# Side-chain changes in a minibinder for phosphoenolpyruvate--glycerone phosphotransferase

The target is phosphoenolpyruvate--glycerone phosphotransferase from Actinomycetes.

Target sequence: MTGIVVVSHSRQLAGAAVDLTRRLMPASRVRLETAAGTAEGALGTDAMAIVEAVGRADDGEGVVVLMDLGSAVMSAQTAVEFLDPEVAERTRLLAAPLVEGLFAAYSAAGIGRDLDRVCAEAERAVEAKRRQLAD

Starting binder sequence: SEERREERREALEALLATLQSIYGSLEGWKEEVVDAGEPEEDVRFFEDALKNAAKEIADTKAQLAQ

Every structure and outcome here is a computed prediction, with nothing measured in a lab.

## The binder's second helix and the loop before it

Q: What does Phe45Met/Ala53Leu, in the second helix, do to the starting binder?

A: Predicted affinity falls. Binder Phe45 lies against target Met25, Ser28, Gly110 and Ile111, while binder Ala53 only grazes target Leu24. The variant cannot be placed reliably on the target, so its contacts are unknown. A flexible methionine may cover the patch less well than a ring, or leucine may crowd its surroundings, but this trial cannot separate the two. The starting design remains the incumbent, the best design so far.

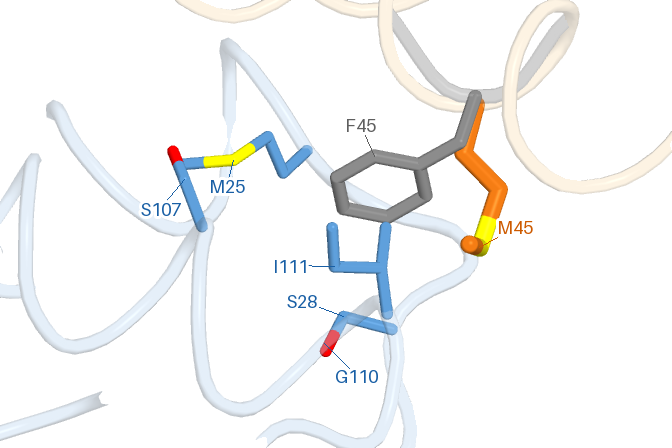
Phe45Met is laid onto the earlier design's pose, with the old side chain in gray, the new one in orange, and target Met25, Ser28, Ser107, Gly110 and Ile111 in blue. Throughout, dashed lines are the polar contacts of just the one model drawn; the description keeps to bonds found in a majority of the models.

Q: How does Asp42Leu, earlier in the same helix, fare?

A: The change is computed to be unfavorable and is dropped. Binder Asp42 rests against target Ile111, which might seem a natural partner for leucine, yet no dependable bound arrangement emerges. The position may need a small polar side chain despite its hydrophobic neighbor.

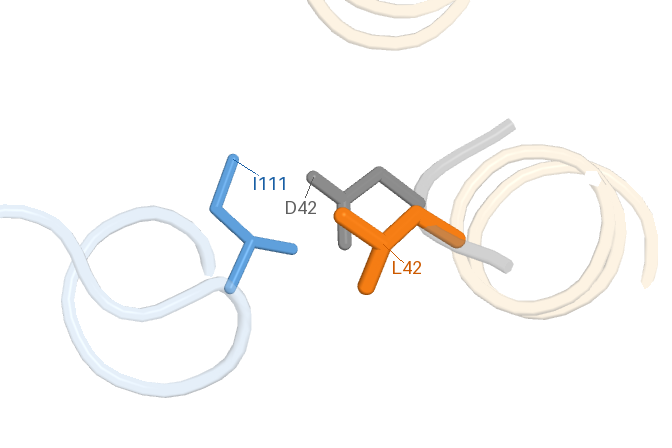
Asp42Leu is shown beside target Ile111.

Q: What happens when Glu56Asp shortens an acidic side chain on the second helix?

A: Predicted affinity is lower, so glutamate stays. Binder Glu56 forms a salt bridge with target Arg23 and leans on target Leu24. Aspartate keeps the charge but is one carbon shorter and may not reach as well, although the variant's placement is too uncertain to confirm this.

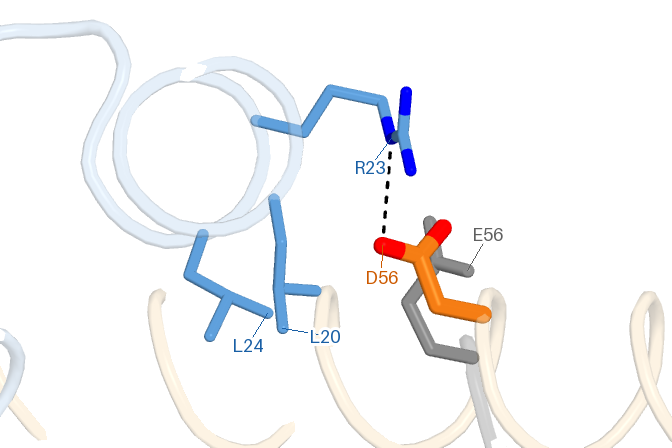
Glu56Asp appears with target Leu20, Arg23 and Leu24.

Q: What about Glu38Lys, a charge reversal in the binder's loop?

A: It is predicted to impair binding and is not kept. Binder Glu38 pairs with target Arg113 in a salt bridge. The variant has no clear docking position, but a likely explanation is that lysine turns this attraction into repulsion between two positive groups.

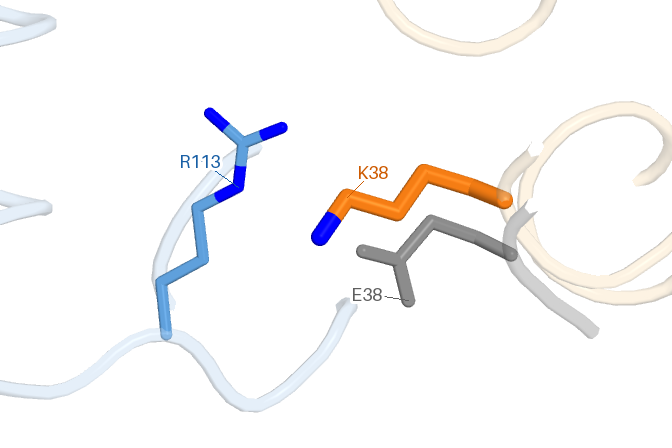
Glu38Lys is drawn with target Arg113.

## Along the binder's two helices

Q: What is the effect of Ile22Leu/Leu26Phe in the first helix?

A: Predicted affinity rises sharply, and this variant becomes the incumbent. Binder Ile22 contacts target Phe103, whereas Leu22 reaches both Phe103 and Val99 on the target. Binder Leu26 only brushes target Ser107, whereas Phe26 settles against target Leu24 and Met25. Elsewhere, binder Phe45 loses touch with target Ser28, and binder Glu56 with target Leu24. Broader hydrophobic packing probably outweighs those losses, though the gain belongs to the pair of changes together.

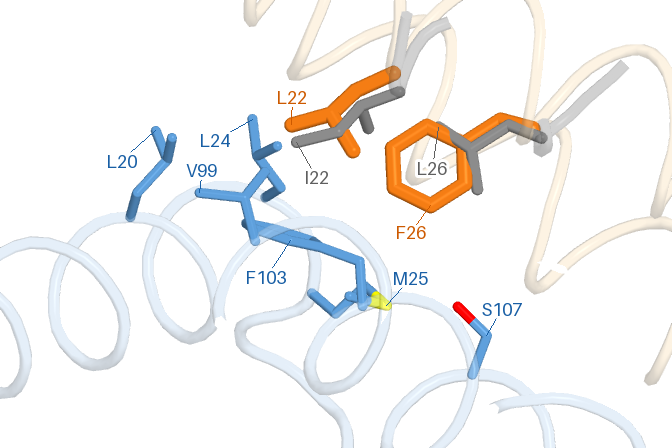
Ile22Leu/Leu26Phe is shown among target Leu20, Leu24, Met25, Val99, Phe103 and Ser107.

Q: How does Phe45Ser, in the second helix, compare with this incumbent?

A: It is expected to reduce affinity greatly, and phenylalanine is retained. The binder's ring now spans target Met25, Ser107, Gly110 and Ile111. Because glycine has no side chain, a flat ring can approach the target helix closely there. Small, polar serine probably leaves that surface uncovered, and the variant gives no trustworthy complex.

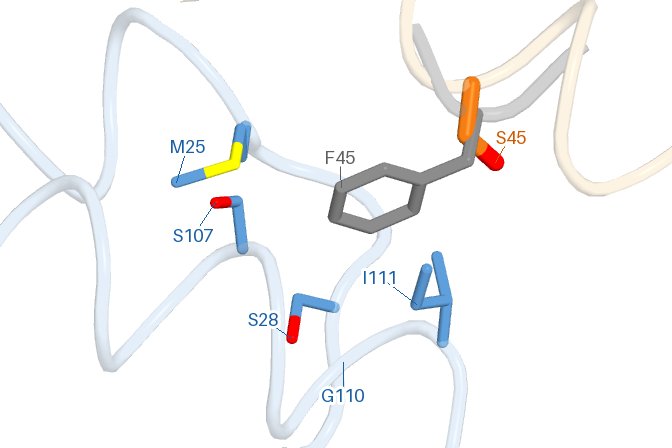
Phe45Ser appears with target Met25, Ser28, Ser107, Gly110 and Ile111.

Q: What follows from Phe26Met in the first helix?

A: Predicted affinity is much lower, so the incumbent stands. Binder Phe26 presses on target Leu24 and Met25, while methionine contacts target Phe103 instead. This single change suggests that being hydrophobic is not enough here, and that the ring's size and shape matter for covering the target's Leu24 and Met25.

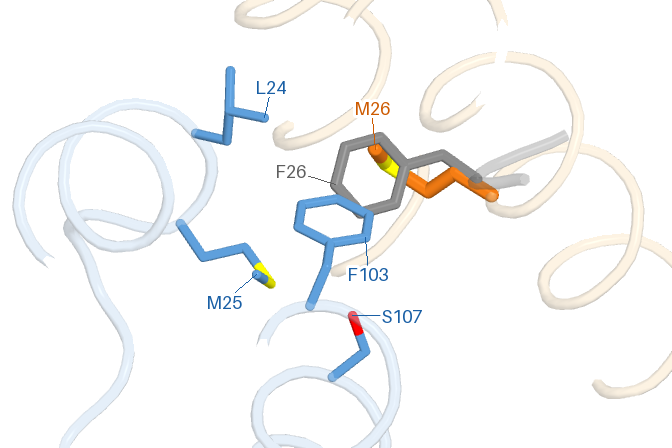
Phe26Met is drawn with target Leu24, Met25, Phe103 and Ser107.

Q: What does Arg4Glu, near the start of the first helix, do?

A: It is predicted to improve binding and joins the incumbent. Neither arginine nor glutamate at binder position 4 makes a lasting contact with the target, so the contacts do not explain the result. One possibility is a steadier helix, since negative charge generally suits a helix's amino-terminal end.

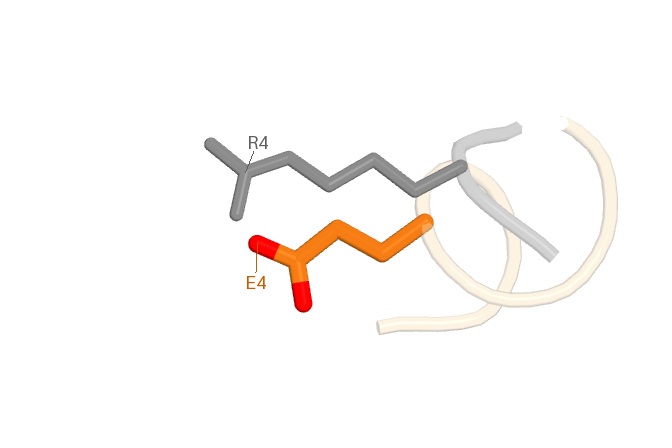
Arg4Glu is shown with no target residue close enough to draw.

Q: How does Glu56Trp, which puts a large aromatic group on the second helix, fare?

A: The change is computed to be strongly unfavorable and is discarded. Binder Glu56 still holds its salt bridge to target Arg23, which neutral tryptophan cannot form, and the variant finds no well-defined position on the target. Together with the aspartate trial, this suggests that the site needs both negative charge and sufficient reach.

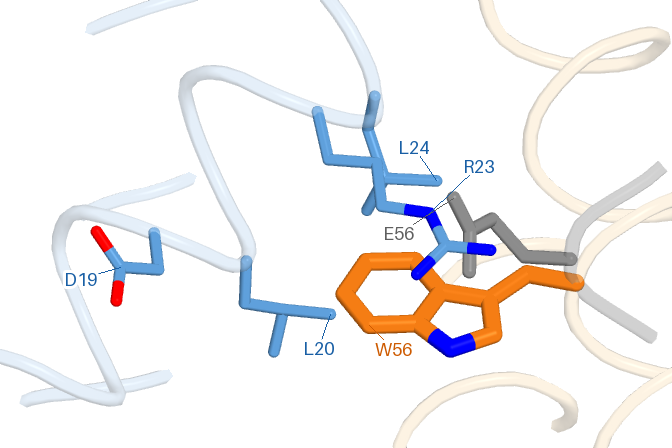
Glu56Trp appears near target Asp19, Leu20, Arg23 and Leu24.

Q: And Ile57Met, one residue further along the binder?

A: Predicted affinity is essentially unchanged, and the incumbent keeps isoleucine. Neither side chain touches the target consistently, so exchanging one hydrophobic residue for another of similar size probably leaves the interface as it is.

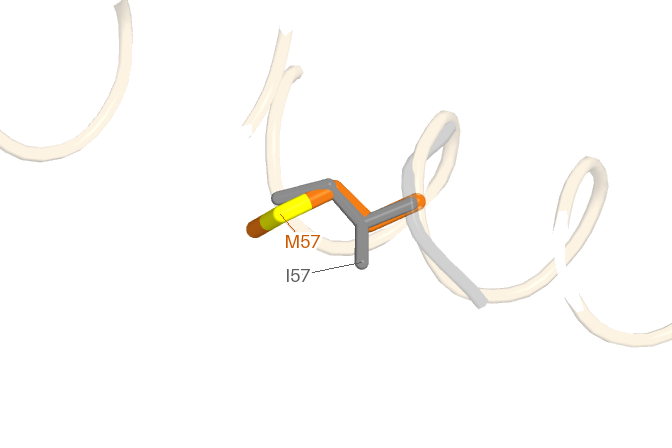
Ile57Met is shown without target residues, as none lies close enough.

Q: What comes of Phe46Ala/Asn52Ile, both in the second helix?

A: Predicted affinity falls steeply, and neither change is carried forward. Binder Phe46 covers target Ser107 and Ile111, while binder Asn52 sits against target Leu24 and hydrogen-bonds to its backbone. Alanine removes the ring, and isoleucine's side chain cannot make that bond. Either loss could be responsible, and the variant has no reliable bound structure to help distinguish them.

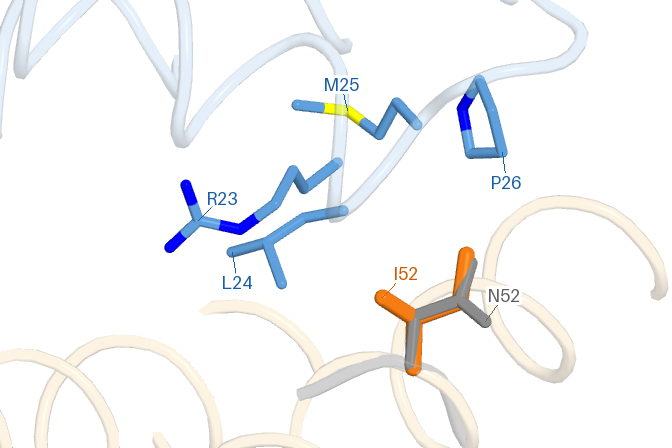
Asn52Ile is laid onto the earlier design's pose beside target Arg23, Leu24, Met25 and Pro26.

Q: What happens with Trp29Val/Phe45Gln, one change in each helix?

A: The pair is predicted to impair binding severely and is set aside. Binder Trp29 stretches across target Phe103, Ala104 and Ser107, and binder Phe45 covers the adjoining target patch of Met25, Ser107, Gly110 and Ile111. Valine is far smaller than tryptophan and glutamine is polar, so much of that packing probably disappears. How the variant would dock is unclear, as is each change's share of the cost.

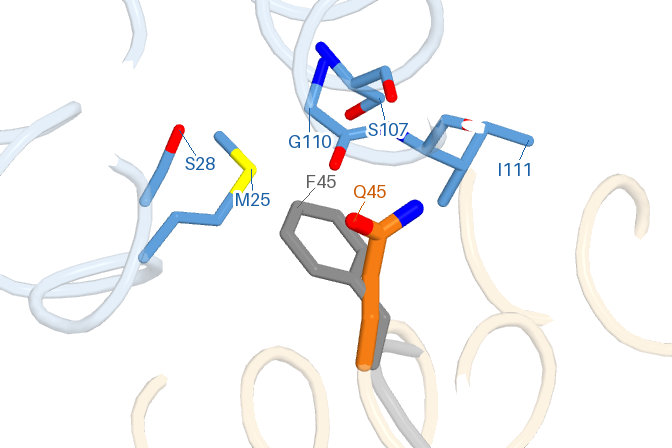
Phe45Gln is laid onto the earlier design's pose with target Met25, Ser28, Ser107, Gly110 and Ile111.

## Around target Ile111 and Leu24

Q: What is the effect of Asp42Asn in the binder's second helix?

A: It is expected to enhance affinity, and the incumbent takes it on. Binder Asn42 rests on target Ile111 just as aspartate does, and binder Leu22 loses its contact with target Val99, so the contacts alone do not account for the gain. A neutral amide may be easier than a charged group to hold beside a hydrophobic residue. Since leucine here lowers predicted affinity in the starting design, keeping a compact polar shape seems to matter too.

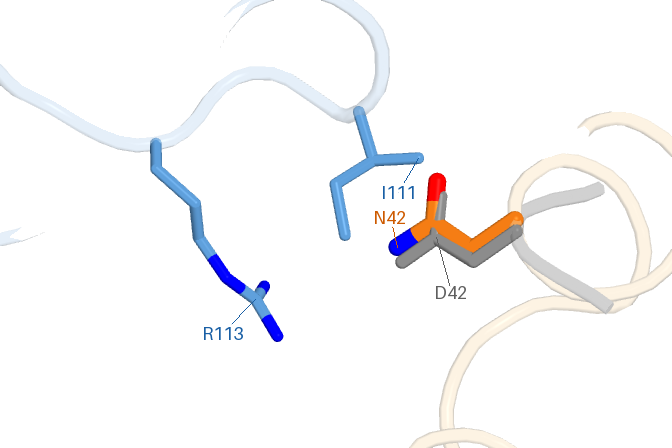
Asp42Asn is drawn with target Ile111 and Arg113.

Q: How does Leu22Tyr/Asn52Leu, which alters both helices, compare?

A: Predicted affinity is lower, leaving the incumbent in place. Binder Leu22 touches target Phe103; tyrosine keeps that contact, adds target Leu20 and Leu24, and hydrogen-bonds to the backbone of target Val99. Binder Leu52 lies against target Leu24 and Pro26 but lacks asparagine's bond to the Leu24 backbone. Meanwhile, binder Phe26 gains target Phe103, and binder Phe45 and Phe46 both lose target Ser107.

Added contacts therefore need not make a better design. The missing asparagine bond or a shift in the rings' packing may outweigh them, but neither change is tested alone.

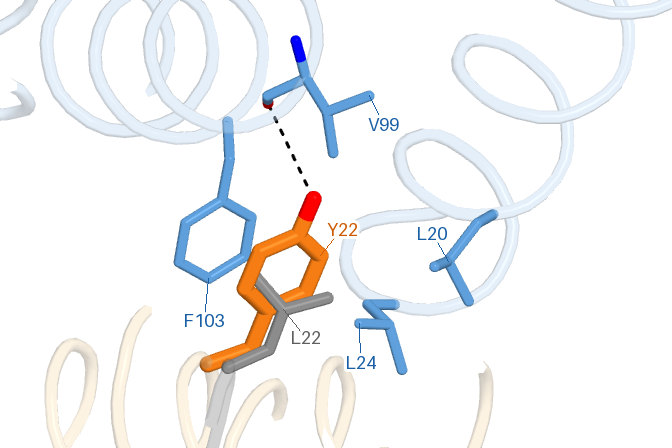
Leu22Tyr appears among target Leu20, Leu24, Val99 and Phe103.

Q: What does Phe45Tyr, which adds a hydroxyl group on the second helix, do?

A: This change is computed to be unfavorable and is not adopted. Like phenylalanine, the binder's tyrosine contacts target Met25, Gly110 and Ile111, but it touches target Ser28 in place of Ser107. The hydroxyl may displace the ring or be costly to bury. Alongside the other trials at this position, the result points to a preference for a nonpolar aromatic side chain.

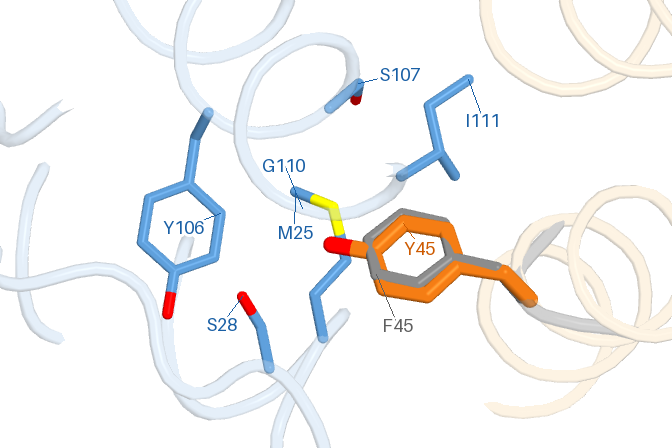
Phe45Tyr is shown with target Met25, Ser28, Tyr106, Ser107, Gly110 and Ile111.

Q: How does Leu19Phe, in the first helix, fare?

A: It is expected to reduce affinity by a large margin, so leucine stays. In the incumbent, binder Leu19 lies against target Leu24. Phenylalanine contacts target Leu20 instead, and binder Leu22 picks up a contact with target Leu24. The larger ring may be forcing a less comfortable arrangement of this hydrophobic cluster.

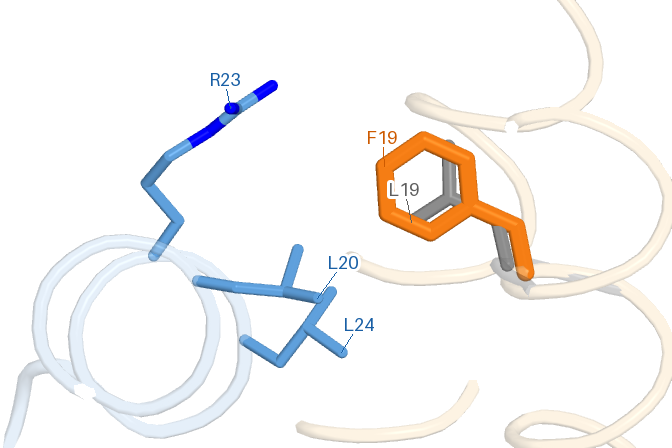
Leu19Phe is drawn with target Leu20, Arg23 and Leu24.

## The whole interface

Q: Which design ranks best overall?

A: It is the one carrying Arg4Glu/Ile22Leu/Leu26Phe/Asp42Asn. Its predicted affinity is much higher than that of the starting binder, and its interface is modelled with confidence.

Final binder sequence: SEEEREERREALEALLATLQSLYGSFEGWKEEVVDAGEPEENVRFFEDALKNAAKEIADTKAQLAQ

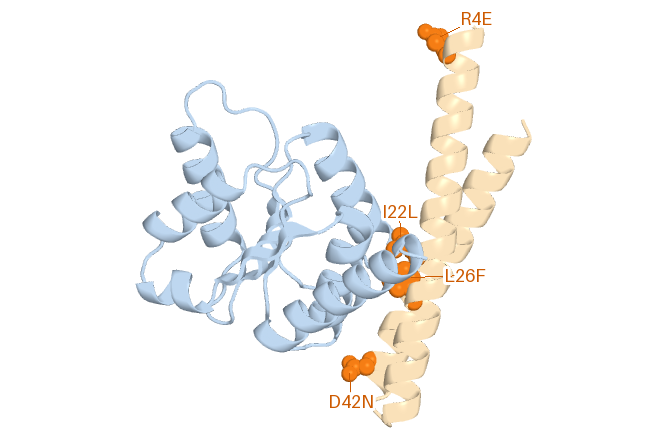
The whole final complex shows the target in pale blue and the binder in pale orange, with the side chains that differ from the start as orange spheres.

Q: What does this target want from a binder?

A: The predictions favor a closely fitted hydrophobic center. On the binder's first helix, Leu19 meets target Leu24, Leu22 meets target Phe103, Phe26 covers target Leu24 and Met25, and Trp29 spans target Phe103, Ala104 and Ser107. On its second helix, Phe45 and Phe46 cover the area around target Ser107 and Ile111. Single changes support leucine at binder position 19 and phenylalanine at 26 and 45, while the evidence for positions 22, 29 and 46 comes from paired changes.

Around this center, the predictions favor glutamates at binder positions 38 and 56, facing target Arg113 and Arg23, and a small neutral amide at binder position 42. Binder Asn52 supplies a hydrogen bond to the target backbone, though it is never changed alone. Binder Glu32 forms a salt bridge with target Arg124 near the like-charged target Glu121 and is untested. Away from the interface, glutamate is favored over arginine at binder position 4.

The predictions weigh against replacing the binder's interface rings with smaller or more polar groups, placing a bulky ring at position 19 or leucine at 42, reversing the charge at 38, and giving up either reach or charge at 56.